# Fitting an antibody Fv to a DUF86 domain-containing protein

The site on this bacterial DUF86 domain-containing protein poses a problem of mixed chemistry. Its helices and loops set hydrophobic side chains among acids, amides and arginines, so a binder must cover nonpolar surface while accommodating polar groups that lose their water.

Target sequence: MPSRDWQNRVRDVLTAIVEIREFTNGITFEQFQADRKTISAVLYNLAMIGEAVRIIPPDLEASHPEIPWNDMRGMRNIVIHEYFQVNLSIIWQTIQEDLVSLEFSLRQLLDP

Starting Fv: VH: QVQLVQSGAEVKKPGASVKVSCKGSGYTFTDYFMHWVRQAPGQRLEWIGEIKPEDGETKYNQKFKGRVTLTVDISASTAYMELSSLRSEDTAVYYCARFSGSEEEFNALAIWGQGTLVTVSS VL: DVVMTQSPLSLPVTPGEPASISCRSSQSVTFSHGLNLLNWYLQKPGQSPQLLIYGASNRASGVPDRFSGSGSGTDFTLKISRVEAEDVGVYYCMQGLDDVPTFGQGTKVEIK

The predicted pose of the binder on its target:
Amino acid sequence: MPSRDWQNRVRDVLTAIVEIREFTNGITFEQFQADRKTISAVLYNLAMIGEAVRIIPPDLEASHPEIPWNDMRGMRNIVIHEYFQVNLSIIWQTIQEDLVSLEFSLRQLLDP
Amino acid sequence: QVQLVQSGAEVKKPGASVKVSCKGSGYTFTDYFMHWVRQAPGQRLEWIGEIKPEDGETKYNQKFKGRVTLTVDISASTAYMELSSLRSEDTAVYYCARFSGSEEEFNALAIWGQGTLVTVSS
Amino acid sequence: DVVMTQSPLSLPVTPGEPASISCRSSQSVTFSHGLNLLNWYLQKPGQSPQLLIYGASNRASGVPDRFSGSGSGTDFTLKISRVEAEDVGVYYCMQGLDDVPTFGQGTKVEIK
């Protein structure tokens, strides 16, 4: 896989993270649970993260163990159903607790 | 009660195709992915793929590389698995399966069809 | 693919004795915040697989409390505190974190 292709996939992940944070900015978990459009947009972007990391070169992954590659690959499996089949508590926790540090780590990967 | 009922056993020759059906009842068919898993005699379970009934989106195990097609008929609440270019090593019991629907049971295939034996012999 | 390795592959037991089955994955199957995407199934002779344990340690509905699961990361254990005749069959672990779900080889539990 060409190195430029994996860098573009990392940028796709970063775009998805930014969109999720914008969509959920300033709302509560209760508001999130009640907002089917926002849930659908968040689930789409989480699935895109999982899809984008499938083509990351194994040697790049091995040289950056601080990045949660397994969690990113698992994103699609966490979100594969409609909103009432998906664990919204886990989704919300991921949004609130994990995406900021993931964004930072991925930006460092692109600009060491 | 939630049930998955599969079509009956099939005997096929190498090179043929087989299409196994799985009818879901007792739930809203479009709310859950349908998964397919097979088990050759004395072997481990092997995931074949999944289909989202609402829009037909599929994901396949690469091992089956262009030989498997998953489809649904929403009006009949039925999923289908078609496997083409059959080989003797495709002799197996084929299962459809679904997640439990519990928010806490992640990637847990809790509801299984009864299985369909497909025998491939010359 | 994530390789799931069970030990032992054959487990003859005397009724009333405990049994322990190990499952190890080639990479972590723990998602963020400690969510273990590791399930245990029992396939009794001539039957479809039935879910015993989900999330590494939670008993599925109707599963007797003599069954318990534990572990995280790459190492998981299923225990049966007192094996009964109805527990005969093949036990499989399964991971659901990776893109392609995979199962262990199976552990055949039988009465000796």

All structures and binding effects here are computed, and none is measured. Numbering runs sequentially along each chain, without an antibody scheme. Binder residues are marked heavy or light, and all others belong to the target.

1. Light Asp99Asn is computed to be negative for binding against the starting design, the first running best. In CDR-L3, the aspartate forms a salt bridge with target Arg54. Asparagine keeps the shape but removes the charge, a plausible cause of the loss, although the variant cannot be placed reliably on the target. The aspartate stays.

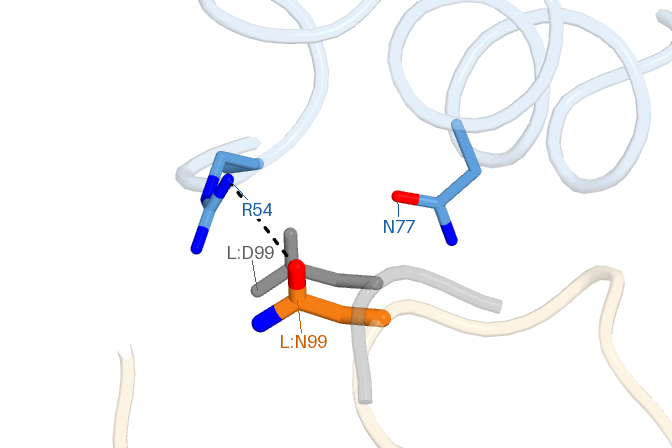
Light Asp99Asn near target Arg54 and Asn77, with the old side chain gray, the new one orange and target residues blue. These views use one predicted model apiece and draw its polar contacts as dashes; the text goes by what most predictions agree on, which may be fewer bonds.

2. After heavy Phe33Thr, predicted binding moves downward from the running best. This CDR-H1 ring rests against target Ile80 and His81. The variant's placement is uncertain, but small, polar threonine probably cannot cover the same surface. The substitution is dropped.

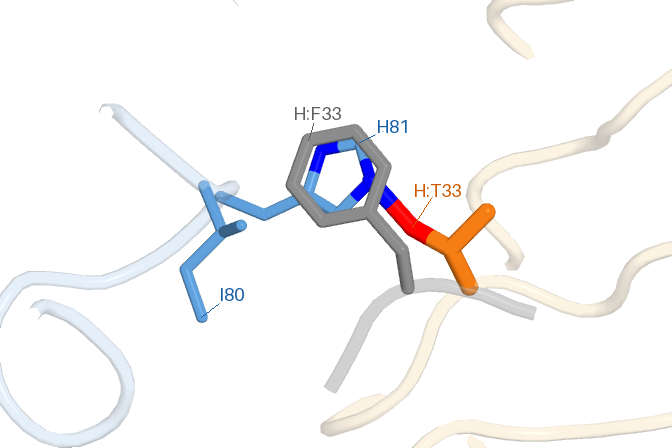
Heavy Phe33Thr beside target Ile80 and His81.

3. Carrying heavy Phe33Val/light Leu37Trp, the Fv is predicted to bind more weakly than the running best. Valine is nonpolar but shorter than the ring that meets target Ile80 and His81, while tryptophan adds bulk where CDR-L1 touches Ile78. A gap, crowding or both could be responsible, and no dependable structure separates them. Neither substitution is kept.

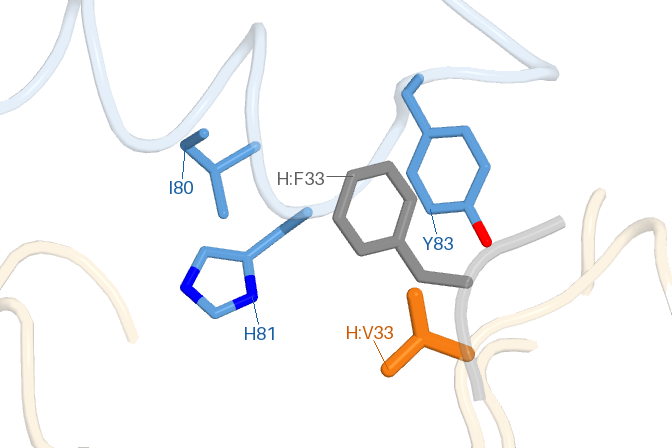
Heavy Phe33Val with target Ile80, His81 and Tyr83.

4. Variant heavy Lys52Tyr/light Asp99Gln is modelled as roughly equivalent to the running best. In CDR-H2, a lysine with no stable partner becomes a tyrosine that grazes target Phe84. The glutamine trades the Arg54 salt bridge for a hydrogen bond to the Arg73 backbone. Its extra reach may offer compensation that asparagine could not, though the tyrosine may also contribute. The running best is unchanged.

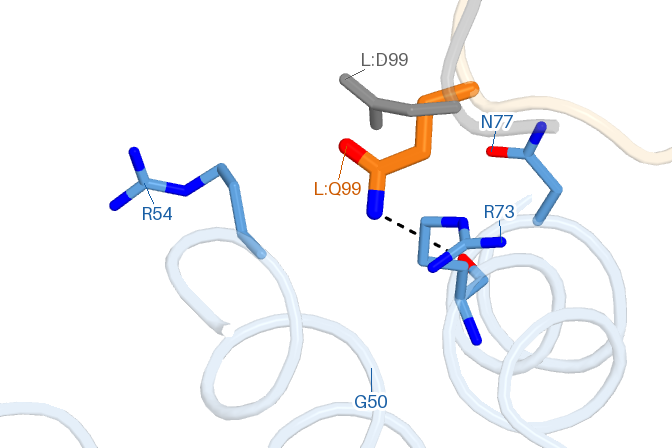
Light Asp99Gln among target Gly50, Arg54, Arg73 and Asn77.

5. Computed against the running best, heavy Phe99Tyr/light Ser32Lys is about flat for binding. Either CDR-H3 ring lies against target His81. In CDR-L1, lysine retains serine's backbone hydrogen bond to Asp71, replaces the hydrogen bond to target Asp98 with a salt bridge, and both touches and hydrogen-bonds to Thr94. Light Ser28 gains a backbone hydrogen bond to Asn70, but light His33 lets go of Glu97. Gains and losses may cancel, and the pair is left behind.

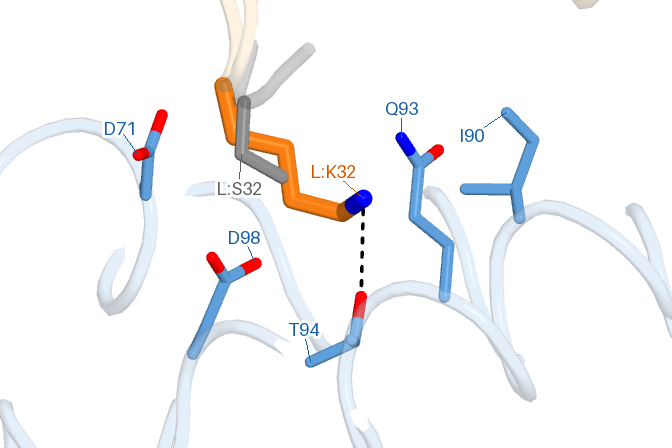
Light Ser32Lys near target Asp71, Thr94 and Asp98.

6. Per the model, binding after heavy Phe99Asp/light His33Lys falls below the running best. The first substitution puts an acid in place of the ring on target His81. The second removes a CDR-L1 histidine that lies against Gln93, Glu97 and Asp98 and hydrogen-bonds to both acids. Lysine complements their charge but may lack the ring's fit. The new contacts are unresolved, either change could be at fault, and both are discarded.

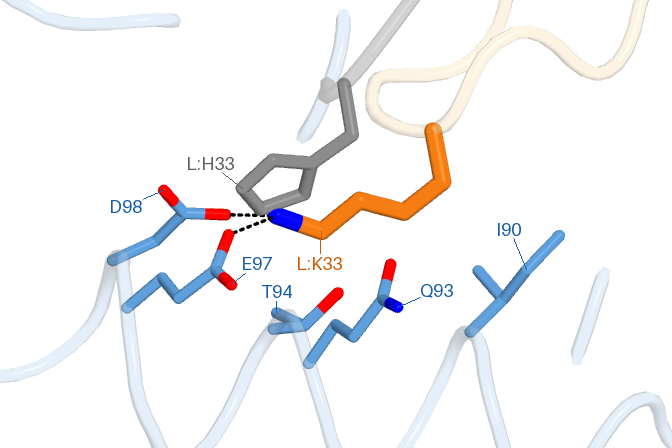
Light His33Lys with target Gln93, Glu97 and Asp98.

7. With heavy Asn107Gln/light Phe31Asn, the Fv is expected to be a weaker binder than the running best. Heavy Asn107, in CDR-H3, only brushes target Asn77, whereas light Phe31, in CDR-L1, sits against Asp71, Met75, Ile78 and Ile90. Putting a small amide on that largely hydrophobic patch seems the likelier cost, but the changes are not separated and the variant has no trustworthy placement. Neither carries forward.

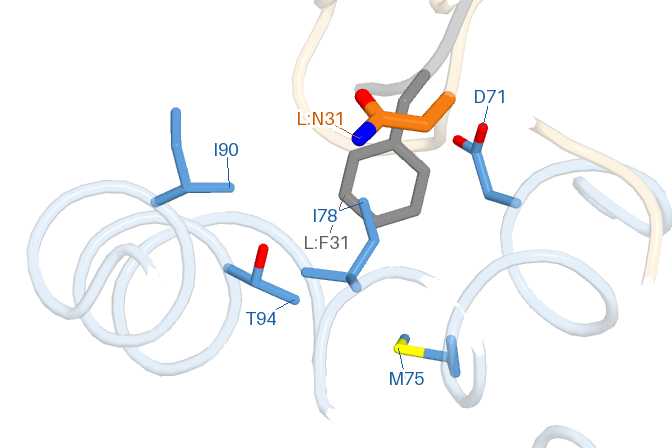
Light Phe31Asn, laid onto the earlier design's pose, with target Asp71, Met75, Ile78 and Ile90.

8. Variant heavy Lys52Asn/light Thr30Tyr behaves in the model as a poorer binder than the running best. Heavy Lys52 has no lasting contact, and light Thr30, in CDR-L1, merely skims target Asp71. These contacts do not explain the decline, and the variant's own are uncertain. The pair is dropped.

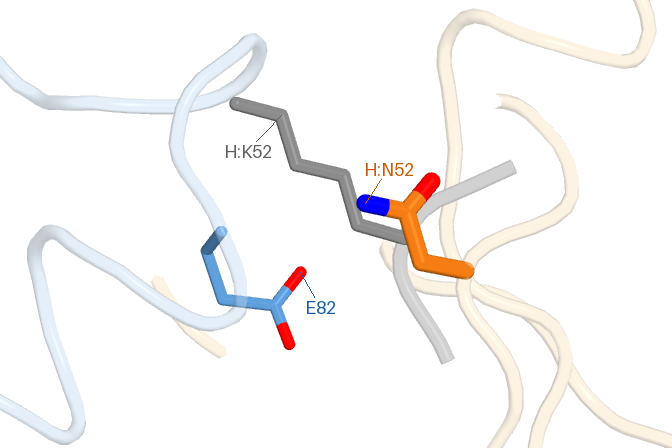
Heavy Lys52Asn near target Glu82.

9. Heavy Glu103Asp/light His33Lys is computed to be negative for binding relative to the running best. Heavy Glu103, in CDR-H3, makes a backbone hydrogen bond to target Asn87, which a shorter acid could in principle retain. No reliable pose emerges, but a second decline involving light His33Lys suggests that positive charge alone cannot replace histidine beside Glu97 and Asp98. Both original residues stay.

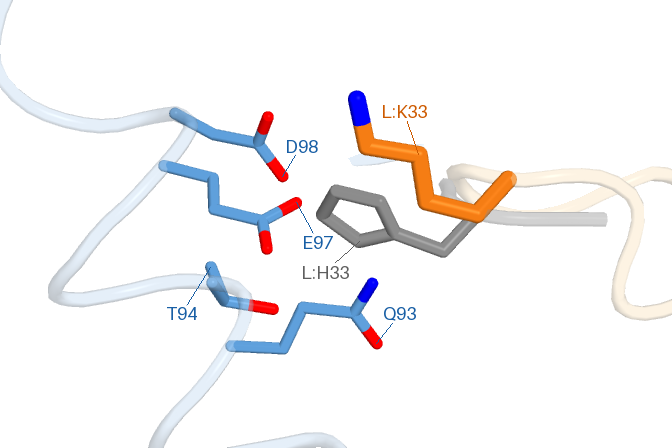
Light His33Lys beside target Gln93, Thr94, Glu97 and Asp98.

10. After heavy Phe99Tyr/light His33Leu, modelled binding moves downward from the running best. The tyrosine preserved contact with target His81 in step 5, so suspicion falls on leucine, whose side chain cannot hydrogen-bond to Glu97 or Asp98. With the variant's geometry unsettled, this remains an inference. Neither substitution is retained.

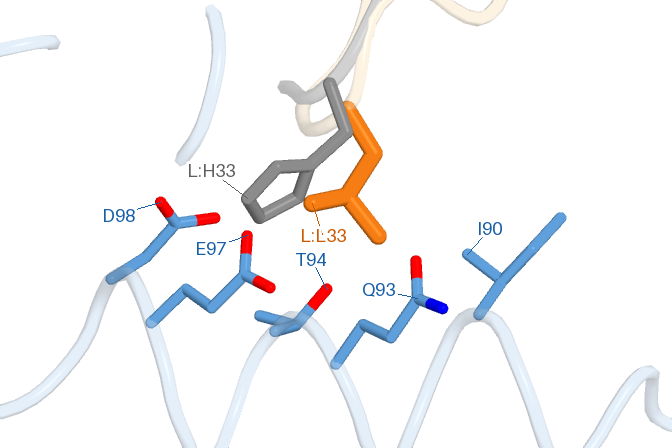
Light His33Leu near target Gln93, Glu97 and Asp98.

11. Carrying light Ser32Phe, the Fv is predicted to be a stronger binder than the running best. Serine's hydrogen bonds to target Asp71 and Asp98 give way to a ring nestled among Pro68, Asp71, Met75, Thr94 and Asp98. Covering proline, methionine and the carbon atoms of nearby polar residues probably outweighs bonds that water can also supply. This lone substitution earns the credit, and the variant becomes the running best.

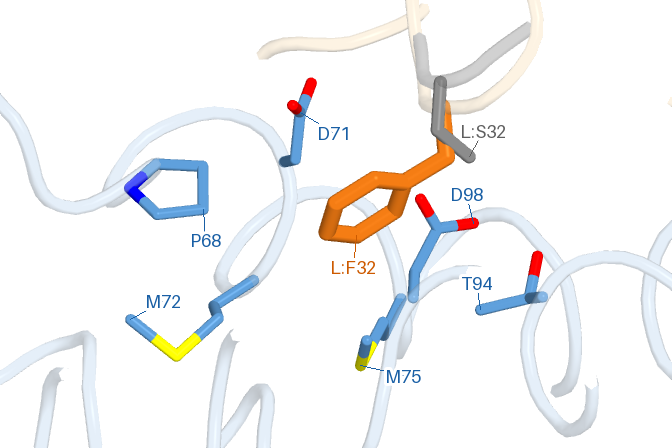
Light Ser32Phe among target Pro68, Asp71, Met75, Thr94 and Asp98.

12. Variant heavy Phe99Leu/heavy Glu105Gly is modelled as an improved binder over the running best. Leucine maintains contact with target His81, so a ring appears unnecessary there. Further along CDR-H3, a glutamate without a regular partner becomes a glycine whose backbone hydrogen-bonds to Asn87. Heavy Asn107 gains a hydrogen bond to His81 and light His33 meets Thr94, while heavy Tyr32 leaves Gln85 and heavy Phe106 leaves Ile78 and Asn87. Smaller side chains may let the loop settle differently, though neither can be credited alone. Both carry forward.

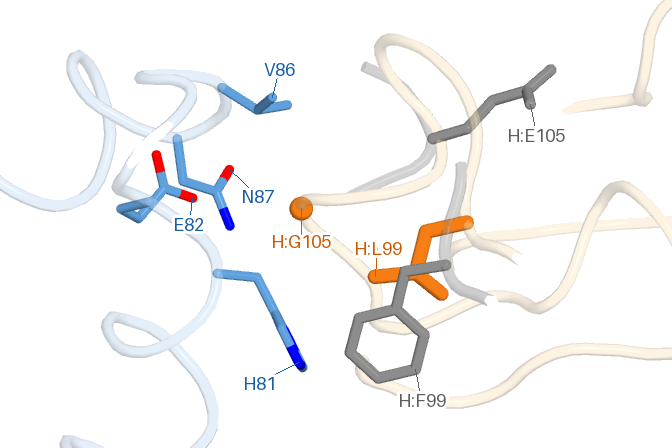
Heavy Phe99Leu/heavy Glu105Gly with target His81, Glu82, Val86 and Asn87.

13. Computed against the running best, heavy Glu54Lys/heavy Glu103Gly is positive for binding. Neither glutamate holds a steady contact at this stage. The new CDR-H2 lysine forms a salt bridge with target Glu82, and the glycine lightly touches the stretch from Phe84 to Asn87. Heavy Tyr32 returns to Gln85, and heavy Asp31 gains a backbone hydrogen bond to that residue but nears the like charge of Glu82. Heavy Phe33 loses His81, and heavy Gly105 loses its bond to Asn87. Better charge matching around Glu82 plausibly helps, but the gain belongs to the pair, and both are kept.

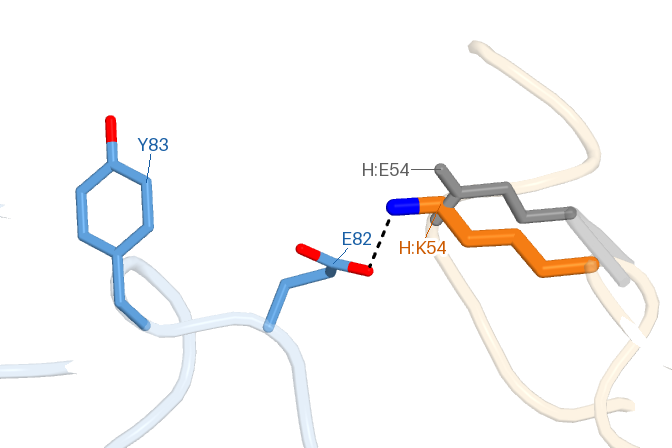
Heavy Glu54Lys beside target Glu82 and Tyr83.

14. Per the model, binding after light Gly96Arg drops far below the running best. This CDR-L3 glycine scarcely reaches target Asn77. Arginine adds a backbone hydrogen bond to it, and heavy Glu50 gains a salt bridge with Arg76. However, heavy Lys59 and heavy Asn107 lose their hydrogen bonds to Asn77, and light His33 loses Thr94. The large side chain probably disturbs the existing polar network, so glycine stays.

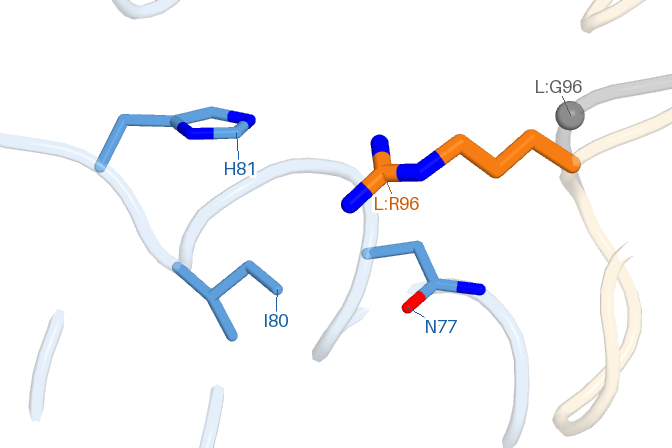
Light Gly96Arg with target Asn77, Ile80 and His81.

15. Carrying heavy Gly103Glu/light Phe32Ser, the Fv is expected to bind more weakly than the running best. Both substitutions restore starting residues. The glutamate finds no stable partner, and serine offers only a hydrogen bond to target Asp71 in place of the ring's broad contact. Heavy Asp31 moves clear of Glu82, apparently too little to compensate. The result agrees with step 11, and neither reversion is kept.

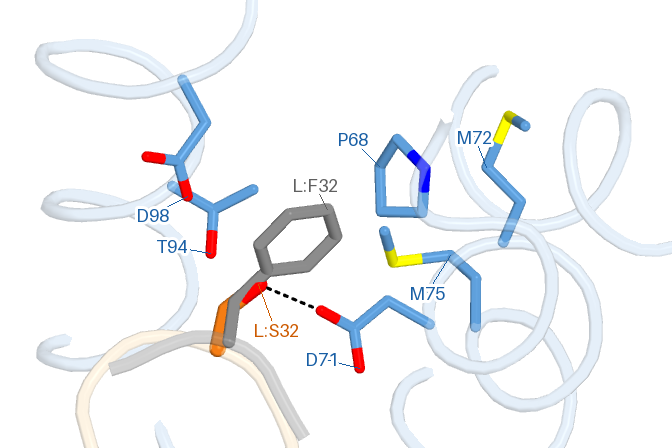
Light Phe32Ser among target Pro68, Asp71, Met75, Thr94 and Asp98.

16. Variant heavy Phe33Ala/light Phe31Leu behaves in the model as a severely compromised binder beside the running best. Alanine removes the ring on target Ile80, and leucine reduces the surface offered to Asp71, Met75, Ile78 and Ile90. The variant cannot be positioned with confidence, but alongside steps 2, 3 and 7 it suggests that size and shape matter as well as hydrophobicity. Both phenylalanines stay.

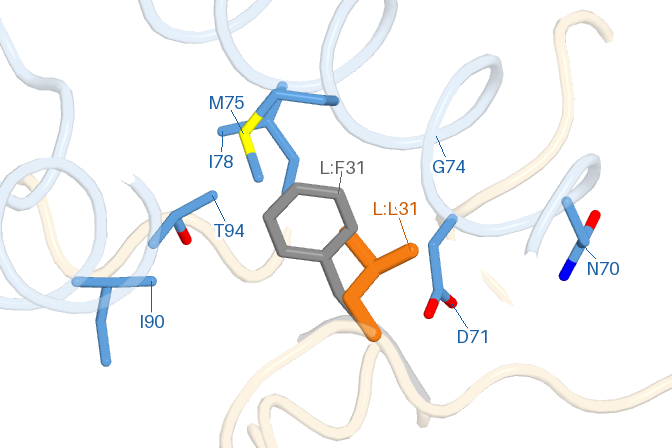
Light Phe31Leu near target Asp71, Met75, Ile78 and Ile90.

The overall best is the design from step 13, carrying heavy Glu54Lys/Phe99Leu/Glu103Gly/Glu105Gly and light Ser32Phe. It is predicted to bind far better than the start, with moderate confidence in its modelled interface.

Final Fv: VH: QVQLVQSGAEVKKPGASVKVSCKGSGYTFTDYFMHWVRQAPGQRLEWIGEIKPKDGETKYNQKFKGRVTLTVDISASTAYMELSSLRSEDTAVYYCARLSGSGEGFNALAIWGQGTLVTVSS VL: DVVMTQSPLSLPVTPGEPASISCRSSQSVTFFHGLNLLNWYLQKPGQSPQLLIYGASNRASGVPDRFSGSGSGTDFTLKISRVEAEDVGVYYCMQGLDDVPTFGQGTKVEIK

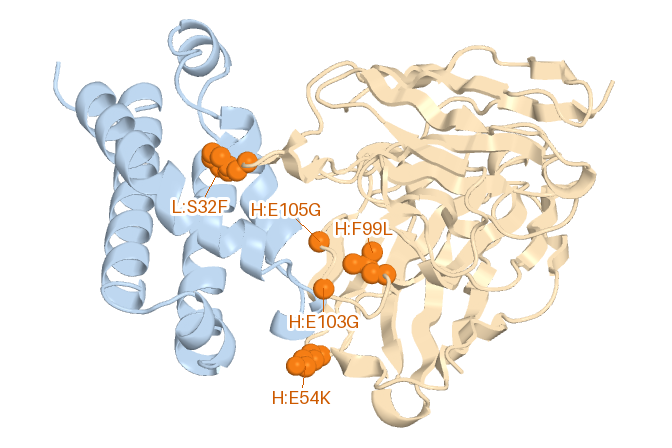
The whole final complex, with the target pale blue, the binder pale orange and side chains that differ from the start as orange spheres.

The predictions favor an aromatic CDR-L1: light Phe31 over target Met75, Ile78 and Ile90, light Phe32 against Pro68, Met75 and Thr94, and light His33 combining a flat ring with hydrogen bonding at Gln93 and Asp98. They also favor heavy Phe33 on Ile80 and a nonpolar side chain, such as heavy Leu99, on His81.

Around these contacts, they favor complementary charges, with light Asp99 facing target Arg54 and heavy Lys54 facing Glu82, and glycines at heavy 103 and 105 near Asn87. The support for the new heavy residues comes only from paired substitutions. The predictions argue against shrinking the phenylalanines of CDR-H1 and CDR-L1, exchanging light His33 for lysine or leucine, and putting a bulky residue such as arginine at light 96, beside the hydrogen bonds to target Asn77.